Designing a minibinder against a Microbacterium GNAT acetyltransferase

The site on this GNAT family acetyltransferase from Microbacterium posed a problem of mixed chemistry. Arginines and acidic side chains lay among aromatic and other hydrophobic residues, so a binder had to cover greasy surface without burying a charge that had no partner. All structures and binding outcomes described here were computed, and none was measured.

Target sequence: MTPSVRPSRREDAETITALHAASRAFYYGESLRNSDAERSRLNMWTRFLAEPYRQTFVVDTPTGMAGFIHFRVPPEETEPVELVGLYVDPERIGQGIGSTLYIQFGRSLGGREAELEVWQGNERAQRFYQARGWVPTGRLRVGPDEQPFVTWRLSPDPVGL

Starting binder sequence: SKDELLERMIEALEELLERNNDKNLPKGADRAYFFVFDFVDRGVKDPEKIYKKYLDYLKKLER

A model of the two together, with the target as the first chain:
Amino acid sequence: MTPSVRPSRREDAETITALHAASRAFYYGESLRNSDAERSRLNMWTRFLAEPYRQTFVVDTPTGMAGFIHFRVPPEETEPVELVGLYVDPERIGQGIGSTLYIQFGRSLGGREAELEVWQGNERAQRFYQARGWVPTGRLRVGPDEQPFVTWRLSPDPVGL
Amino acid sequence: SKDELLERMIEALEELLERNNDKNLPKGADRAYFFVFDFVDRGVKDPEKIYKKYLDYLKKLER
Repeated sequence: MTPSVRPSRREDAETITALHAASRAFYYGESLRNSDAERSRLNMWTRFLAEPYRQTFVVDTPTGMAGFIHFRVPPEETEPVELVGLYVDPERIGQGIGSTLYIQFGRSLGGREAELEVWQGNERAQRFYQARGWVPTGRLRVGPDEQPFVTWRLSPDPVGL
Repeated sequence: SKDELLERMIEALEELLERNNDKNLPKGADRAYFFVFDFVDRGVKDPEKIYKKYLDYLKKLER
């Protein structure tokens, strides 16, 4: 069965929160277990799923949610879309889930410029976005370690003249 | 300790959100959450330094 993409529902908040935590713990290798932090993560996703000018799409499978993508589409069309996060269940990496979600993001982008932040140590994400036309900028954000997050940009396909 | 600093970071964020709950969320509030989850999900080499930068960032959000 080919996985299908659907818009999120508010009821997805707990599942998305768990997937966000699991994906980041897998990738970064450390997590400070803390119940207040877990509640704060749920509060963030609950707010993001309810706020205007945000879109979230998920991929369901018979055994659970395989991934989600969240982005912000500002009402001012001169402001870039922000790809906030694209997360895939670590046990389902390599099954095209990320590409499937990204295709939906592209349809929603509508030719607008977009930006995202990618951790400098995340070479997998860098290759993924580079292959899709994103380029790093010179803008950095300090992270909790010595490796920063780099802002990457996707420009609409320019008319070459 | 890192646990104590994390609790203070979360408290500061929740107080900021409560003060702004009936108003538009400040632009850039996403990054306040990201500071917290980067602190939680990744090890920190200098927790005191990150905490200080985080508090400075929160002040800017309410300007």

The binder had 63 residues in three helices, with helix 2 lying across the site. A script chose the mutations, and each trial was compared with the parent, the best design up to that point. Residues belong to the binder unless marked as the target's.

1. F35L/D38Y, both in helix 2, was predicted to destabilize the complex greatly, and the starting design remained the parent. D38 had formed salt bridges with target R24 and R141, whereas F35 only grazed target V142. The variant could not be placed reliably. Putting a bulky neutral ring where a carboxylate had served the arginines was the likelier cause, although the mutations were not tested apart.

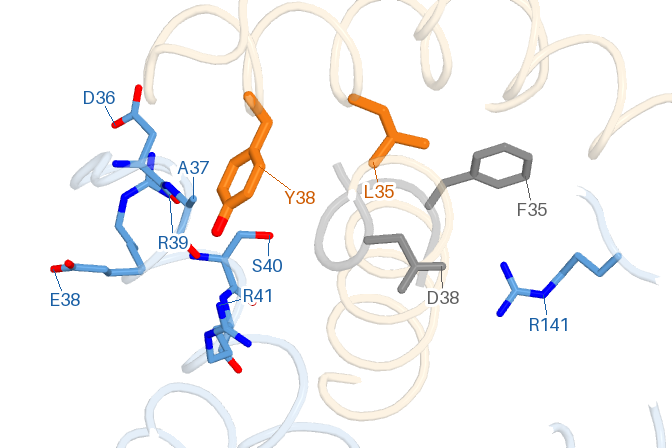
F35L/D38Y laid onto the parent's pose near target R41 and R141, with old side chains gray, new ones orange and target residues blue. Only one of the repeated predictions is pictured each time, with dashes for its possible hydrogen bonds; only those that persist from model to model count as bonds in the text.

2. R31Y/Y33I in helix 2, with V44L in the following loop, had lower predicted affinity and was dropped. R31 had paired with target E117, despite lying near the like charge of target R141. Y33 had rested on target M44, and V44 had brushed target P144. No dependable pose emerged, but losing both an ion pair and an aromatic contact could explain the decline.

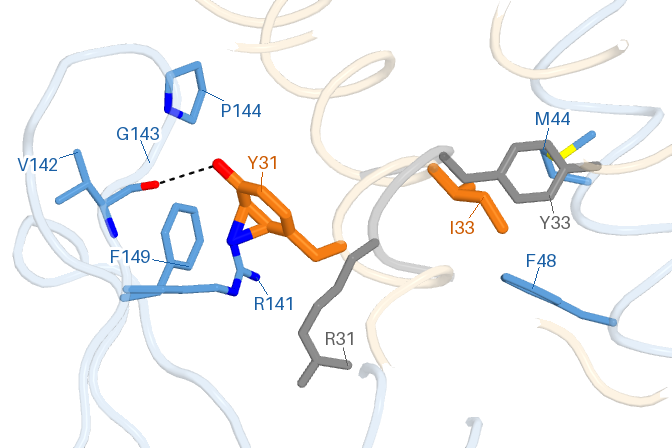
R31Y/Y33I with target M44, F48 and R141.

3. For L6H/I10T in helix 1, with K27T in the next loop, the predicted effect was strongly negative, so the parent stayed. L6 had lain against target N34, I10 against target D36 and A37, and K27 had paired with target E79. The variant's position was uncertain. More polar side chains may have loosened helix 1 just as the loop lost its charge.

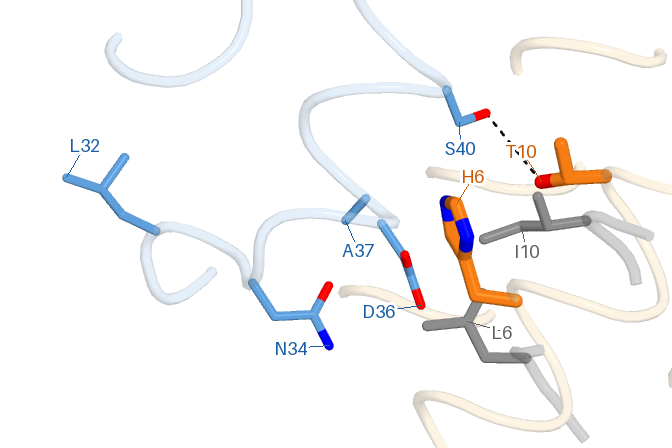
L6H/I10T with target N34, D36 and A37.

4. L6A/E7R in helix 1, with I50V in helix 3, was expected to be a stronger binder and became the parent. E7 had barely reached target D36, another acid, whereas R7 formed a salt bridge with it. A6 gave up the leucine's contact with target N34, which hydrogen-bonded to D3 instead. V50 settled against target P144 as R42 left it. The charge reversal offered the simplest explanation, though it was not isolated.

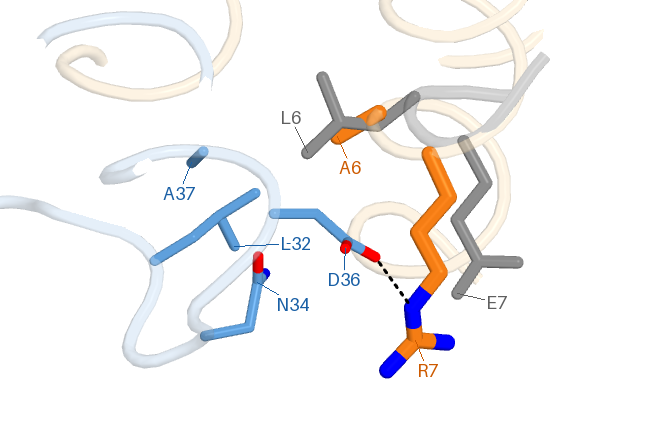
L6A/E7R with target L32, N34 and D36.

5. Predicted affinity was much lower with F37L/D41N/G43T, at the end of helix 2 and in the loop beyond, and these were discarded. F37 had covered target S40, R41 and M44, D41 had bridged target R24 and R41, and G43 had made a backbone hydrogen bond to target E30. No reliable pose remained. Leucine offers less surface than phenylalanine, and asparagine keeps aspartate's shape without its charge, so either could have mattered.

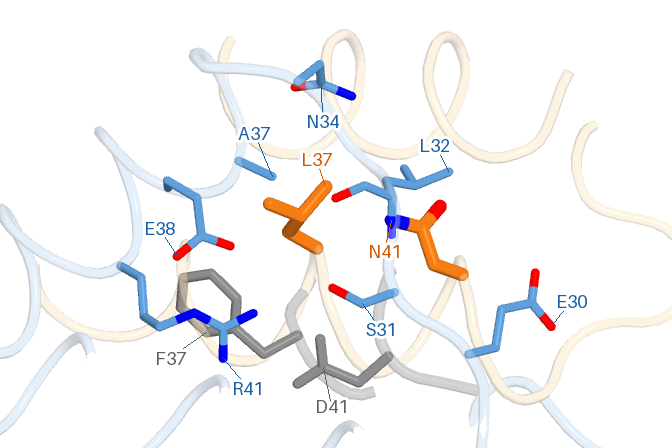
F37L/D41N laid onto the parent's pose near target A37 and R41.

6. R19K in helix 1, with A29I/V36L in helix 2, was predicted to stabilize the complex, and this variant took over as parent. Position 19 had no lasting target contact before or after. I29 lost the alanine's faint touch on target R47, and L36 just reached target S40. Elsewhere, D22 gained a salt bridge with target R47. The mutated residues' own contacts did not explain the gain.

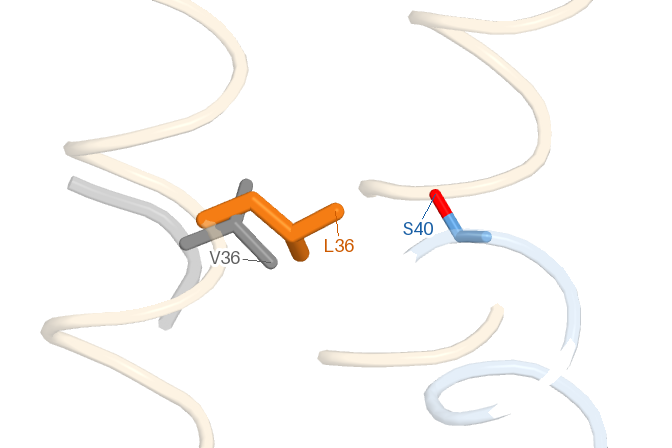
V36L beside target S40.

7. E14R in helix 1, with D38T/D41M in helix 2, was expected to be a far weaker binder and was not kept. E14 had paired with target R39, D38 with target R24 and R141, and D41 with target R24 and R41. The model found no convincing placement, plausibly because the mutations removed acids from an arginine-rich surface and added a positive charge.

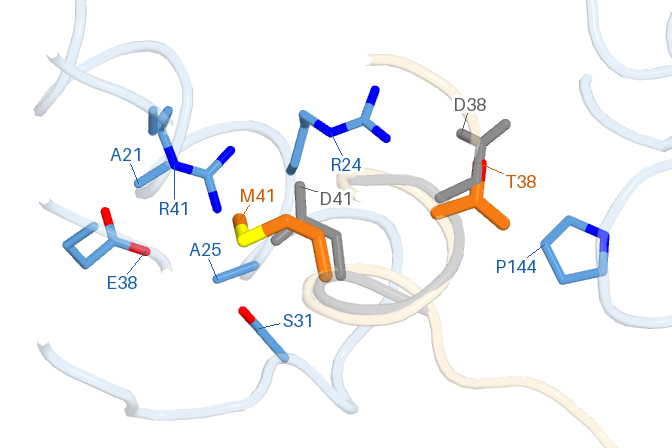
D38T/D41M laid onto the parent's pose near target R24, R41 and P144.

8. L36P/F39L in helix 2 had a large negative predicted effect, leaving the parent unchanged. L36 had only skimmed target S40, and F39 target P144, yet the variant had no trustworthy pose. Proline lacks the backbone NH needed in mid-helix, so distortion of the main binding helix seemed a likelier cause than the loss of these light contacts.

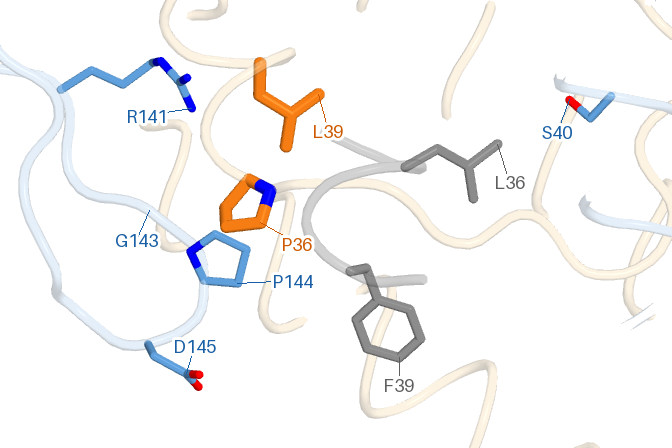
L36P/F39L laid onto the parent's pose near target S40 and P144.

9. With E14Y in helix 1 and Y33L/F37L in helix 2, predicted affinity fell sharply, and the parent was retained. E14 had bridged to target R39, while both rings had lain against target M44, with F37 also covering target S40 and R41. No pose could be assigned with confidence. Leucines preserved hydrophobicity but perhaps not the broad, flat surface that suits a methionine, and the lost acid may have added to the cost.

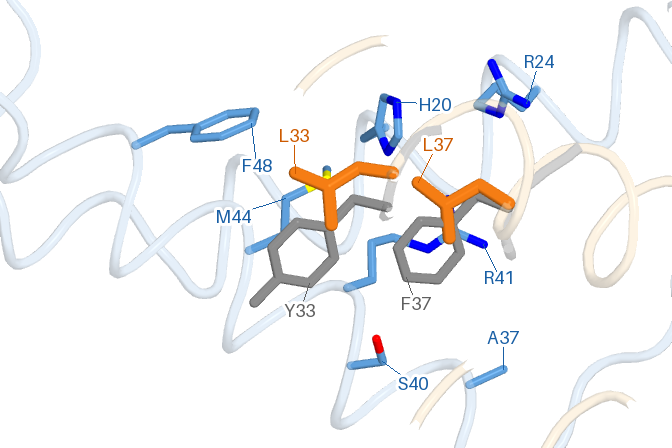
Y33L/F37L with target S40, R41 and M44.

10. L25E/L36H/R42F, in helix 2 and its flanking loops, was predicted to destabilize the complex severely and went no further. L25 had leaned on target R47, and L36 had grazed target S40. R42 had lain against target Y28 and W119 and hydrogen-bonded to target Q147. The new arrangement was unresolved. Phenylalanine cannot supply arginine's hydrogen bond or its cationic attraction to aromatic rings, which was one possible cause.

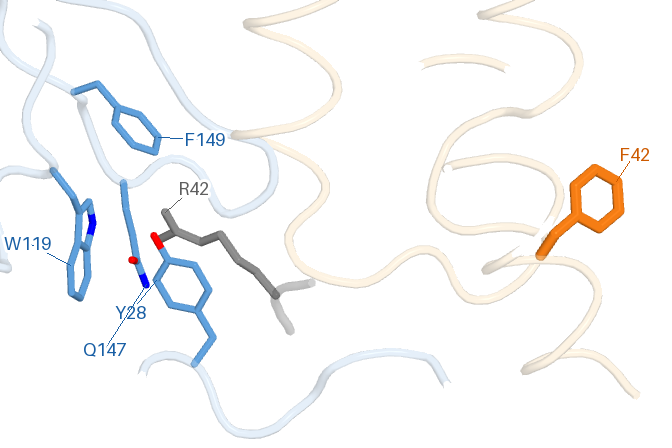
R42F laid onto the parent's pose near target Y28, W119 and Q147.

11. D30S in helix 2, with G43Y in the loop after it, was expected to be a weaker binder, so neither was carried forward. S30 escaped the aspartate's proximity to acidic target E82 and touched target V84, but it lost contact with target F48 and traded a salt bridge to target R54 for a hydrogen bond. Y43, like the glycine, made only glancing contacts, and D22 lost its pairing with target R47. The lost ion pairs may have outweighed the relief from repulsion.

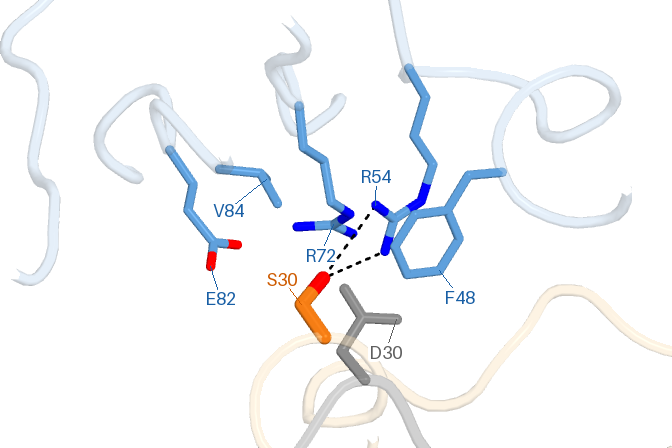
D30S with target F48, R54, E82 and V84.

12. The predicted effect of R7S in helix 1, with R42Q/K45L in the loop after helix 2, was strongly negative, and the parent stood. R7 had paired with target D36, R42 had engaged target Y28, W119 and Q147, and K45 had brushed target D145. The variant lacked a reliable pose. Each mutation removed a positive charge near acidic or aromatic partners, so no single one could be blamed.

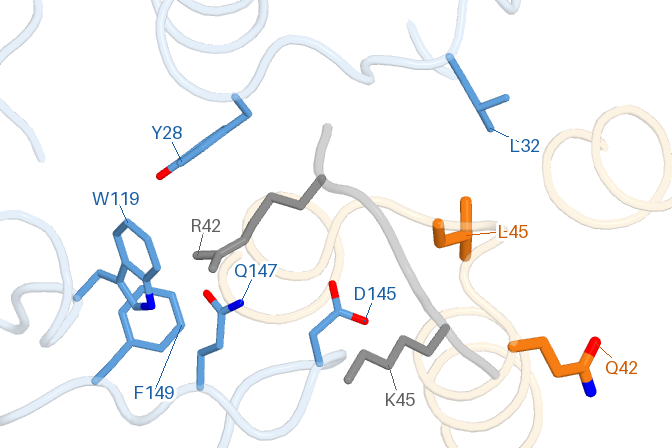
R42Q/K45L laid onto the parent's pose near target Y28, W119 and D145.

13. R7Y/E14P, both in helix 1, gave much lower predicted affinity and was set aside. Y7 scarcely touched target D36, where arginine had made a salt bridge, and P14 lost the glutamate's bridge to target R39. The links from D3 to target N34 and from D22 to target R47 also disappeared. Proline may have disturbed the helix, compounding the loss of charges.

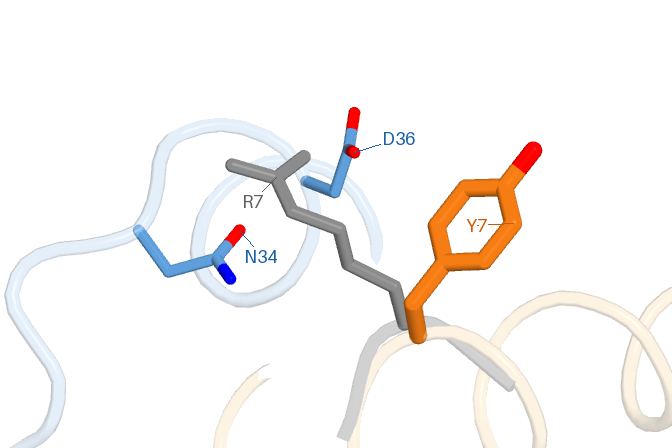
R7Y with target N34 and D36.

14. L17Y in helix 1, with Y33V in helix 2, was predicted to destabilize the complex and did not replace the parent. Y17 lay more fully against target R47 than leucine had, and V33 still touched target M44. E14 gained a salt bridge with target R47, but I10 left target A37 and F34 left target F48. The contacts gave no clear explanation, although valine's small size and poor helix propensity may have contributed.

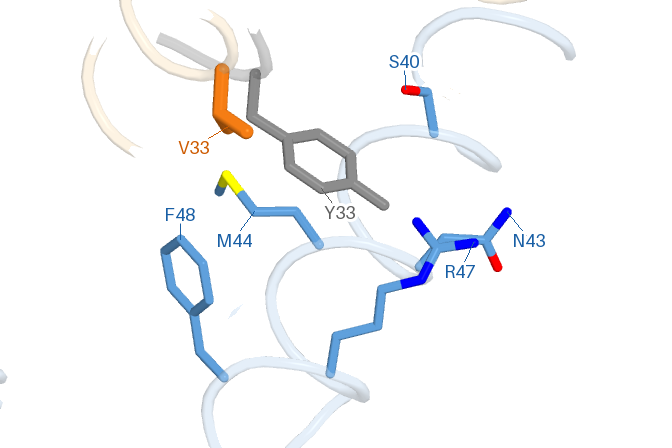
Y33V with target M44, R47 and F48.

15. Y33F/D41K in helix 2 was expected to be a much weaker binder, and the parent was kept. F33 held on to target M44 and added target F48. K41, however, lost the aspartate's salt bridges to target R24 and R41 and lay against target Y28 instead, while I10 came away from target A37 and S40. Since the ring kept its contact, a lysine introduced among arginines was the more probable culprit.

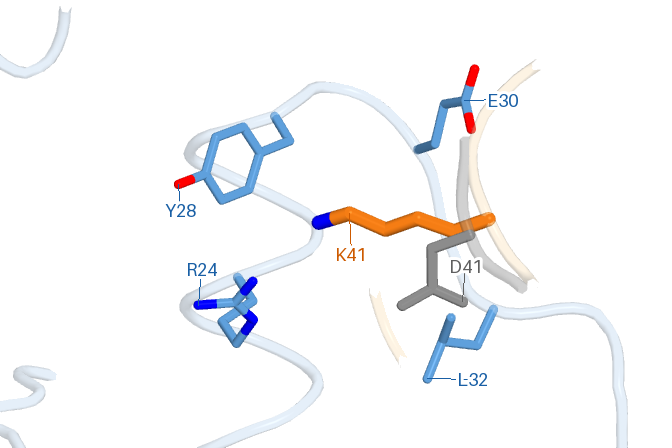
D41K with target R24 and Y28, with the parent laid onto the variant's pose.

16. Predicted affinity dropped steeply for E14L in helix 1 with D38Y in helix 2, and both were rejected. E14 had paired with target R39, and D38 with target R24 and R141. No credible pose was found. The result echoed trial 1, which shared D38Y, and again suggested a need for this acid, though E14L removed a charge too.

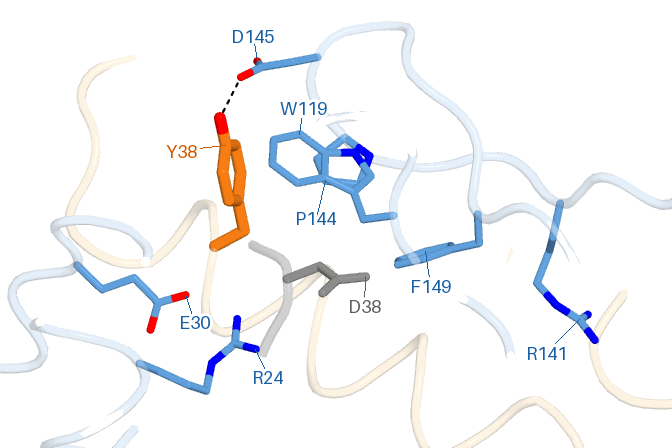
D38Y with target R24, R141 and P144.

17. F35W in helix 2, with G43P in the following loop, had higher predicted affinity and became the parent. F35 had made no lasting contact, whereas the larger W35 reached target G143 and P144, the latter no longer touched by D38. P43 only brushed target Y28 and E30, and E14 gained a salt bridge with target R47. An indole suits the flat surface of a glycine and proline, and P43 may have stiffened the binder's loop, but their contributions were not separated.

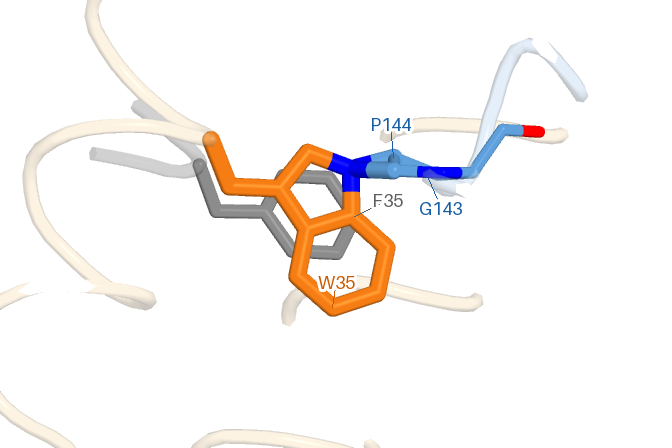
F35W with target G143 and P144.

The best design was the product of trial 17, carrying L6A/E7R/R19K/A29I/F35W/V36L/G43P/I50V. Its predicted affinity was far higher than the starting design's, and its interface was modelled with confidence.

Final binder sequence: SKDELARRMIEALEELLEKNNDKNLPKGIDRAYFWLFDFVDRPVKDPEKVYKKYLDYLKKLER

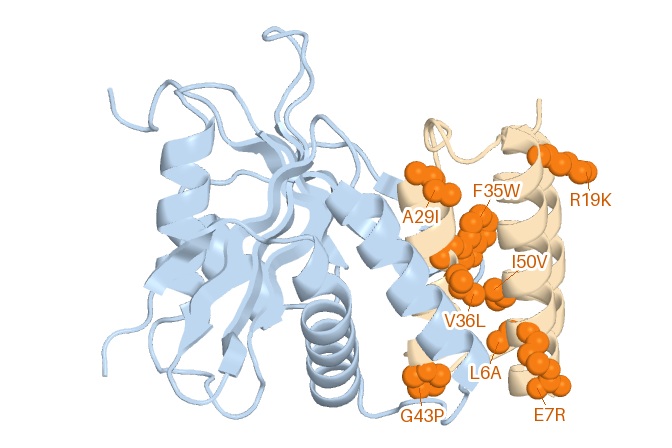
The whole final complex, with the target pale blue, the binder pale orange and side chains that differ from the start as orange spheres.

Every trial combined mutations, so the preferences at individual positions remained inferences. The predictions favored acids facing the target's arginines. In the final model, D38 paired with target R24, D41 with target R24 and R41, D30 with target R54, and E14 with target R47. They also favored arginine at position 7 beside target D36 (though the final model showed contact without a salt bridge), at 31 against target E117, and at 42 against target Y28, W119 and Q147.

Between the charges, the predictions favored broad aromatic side chains: Y33 and F37 around target M44, F34 on target V84, and W35 on target G143 and P144. Aliphatic I10, L25 and V50 covered the margins, at target A37, F48 and P144 respectively. The changes to avoid, as far as the predictions showed, were neutralizing or reversing the interface charges, shrinking the rings at 33 and 37, and placing proline within a helix, although proline was accommodated in the loop at 43.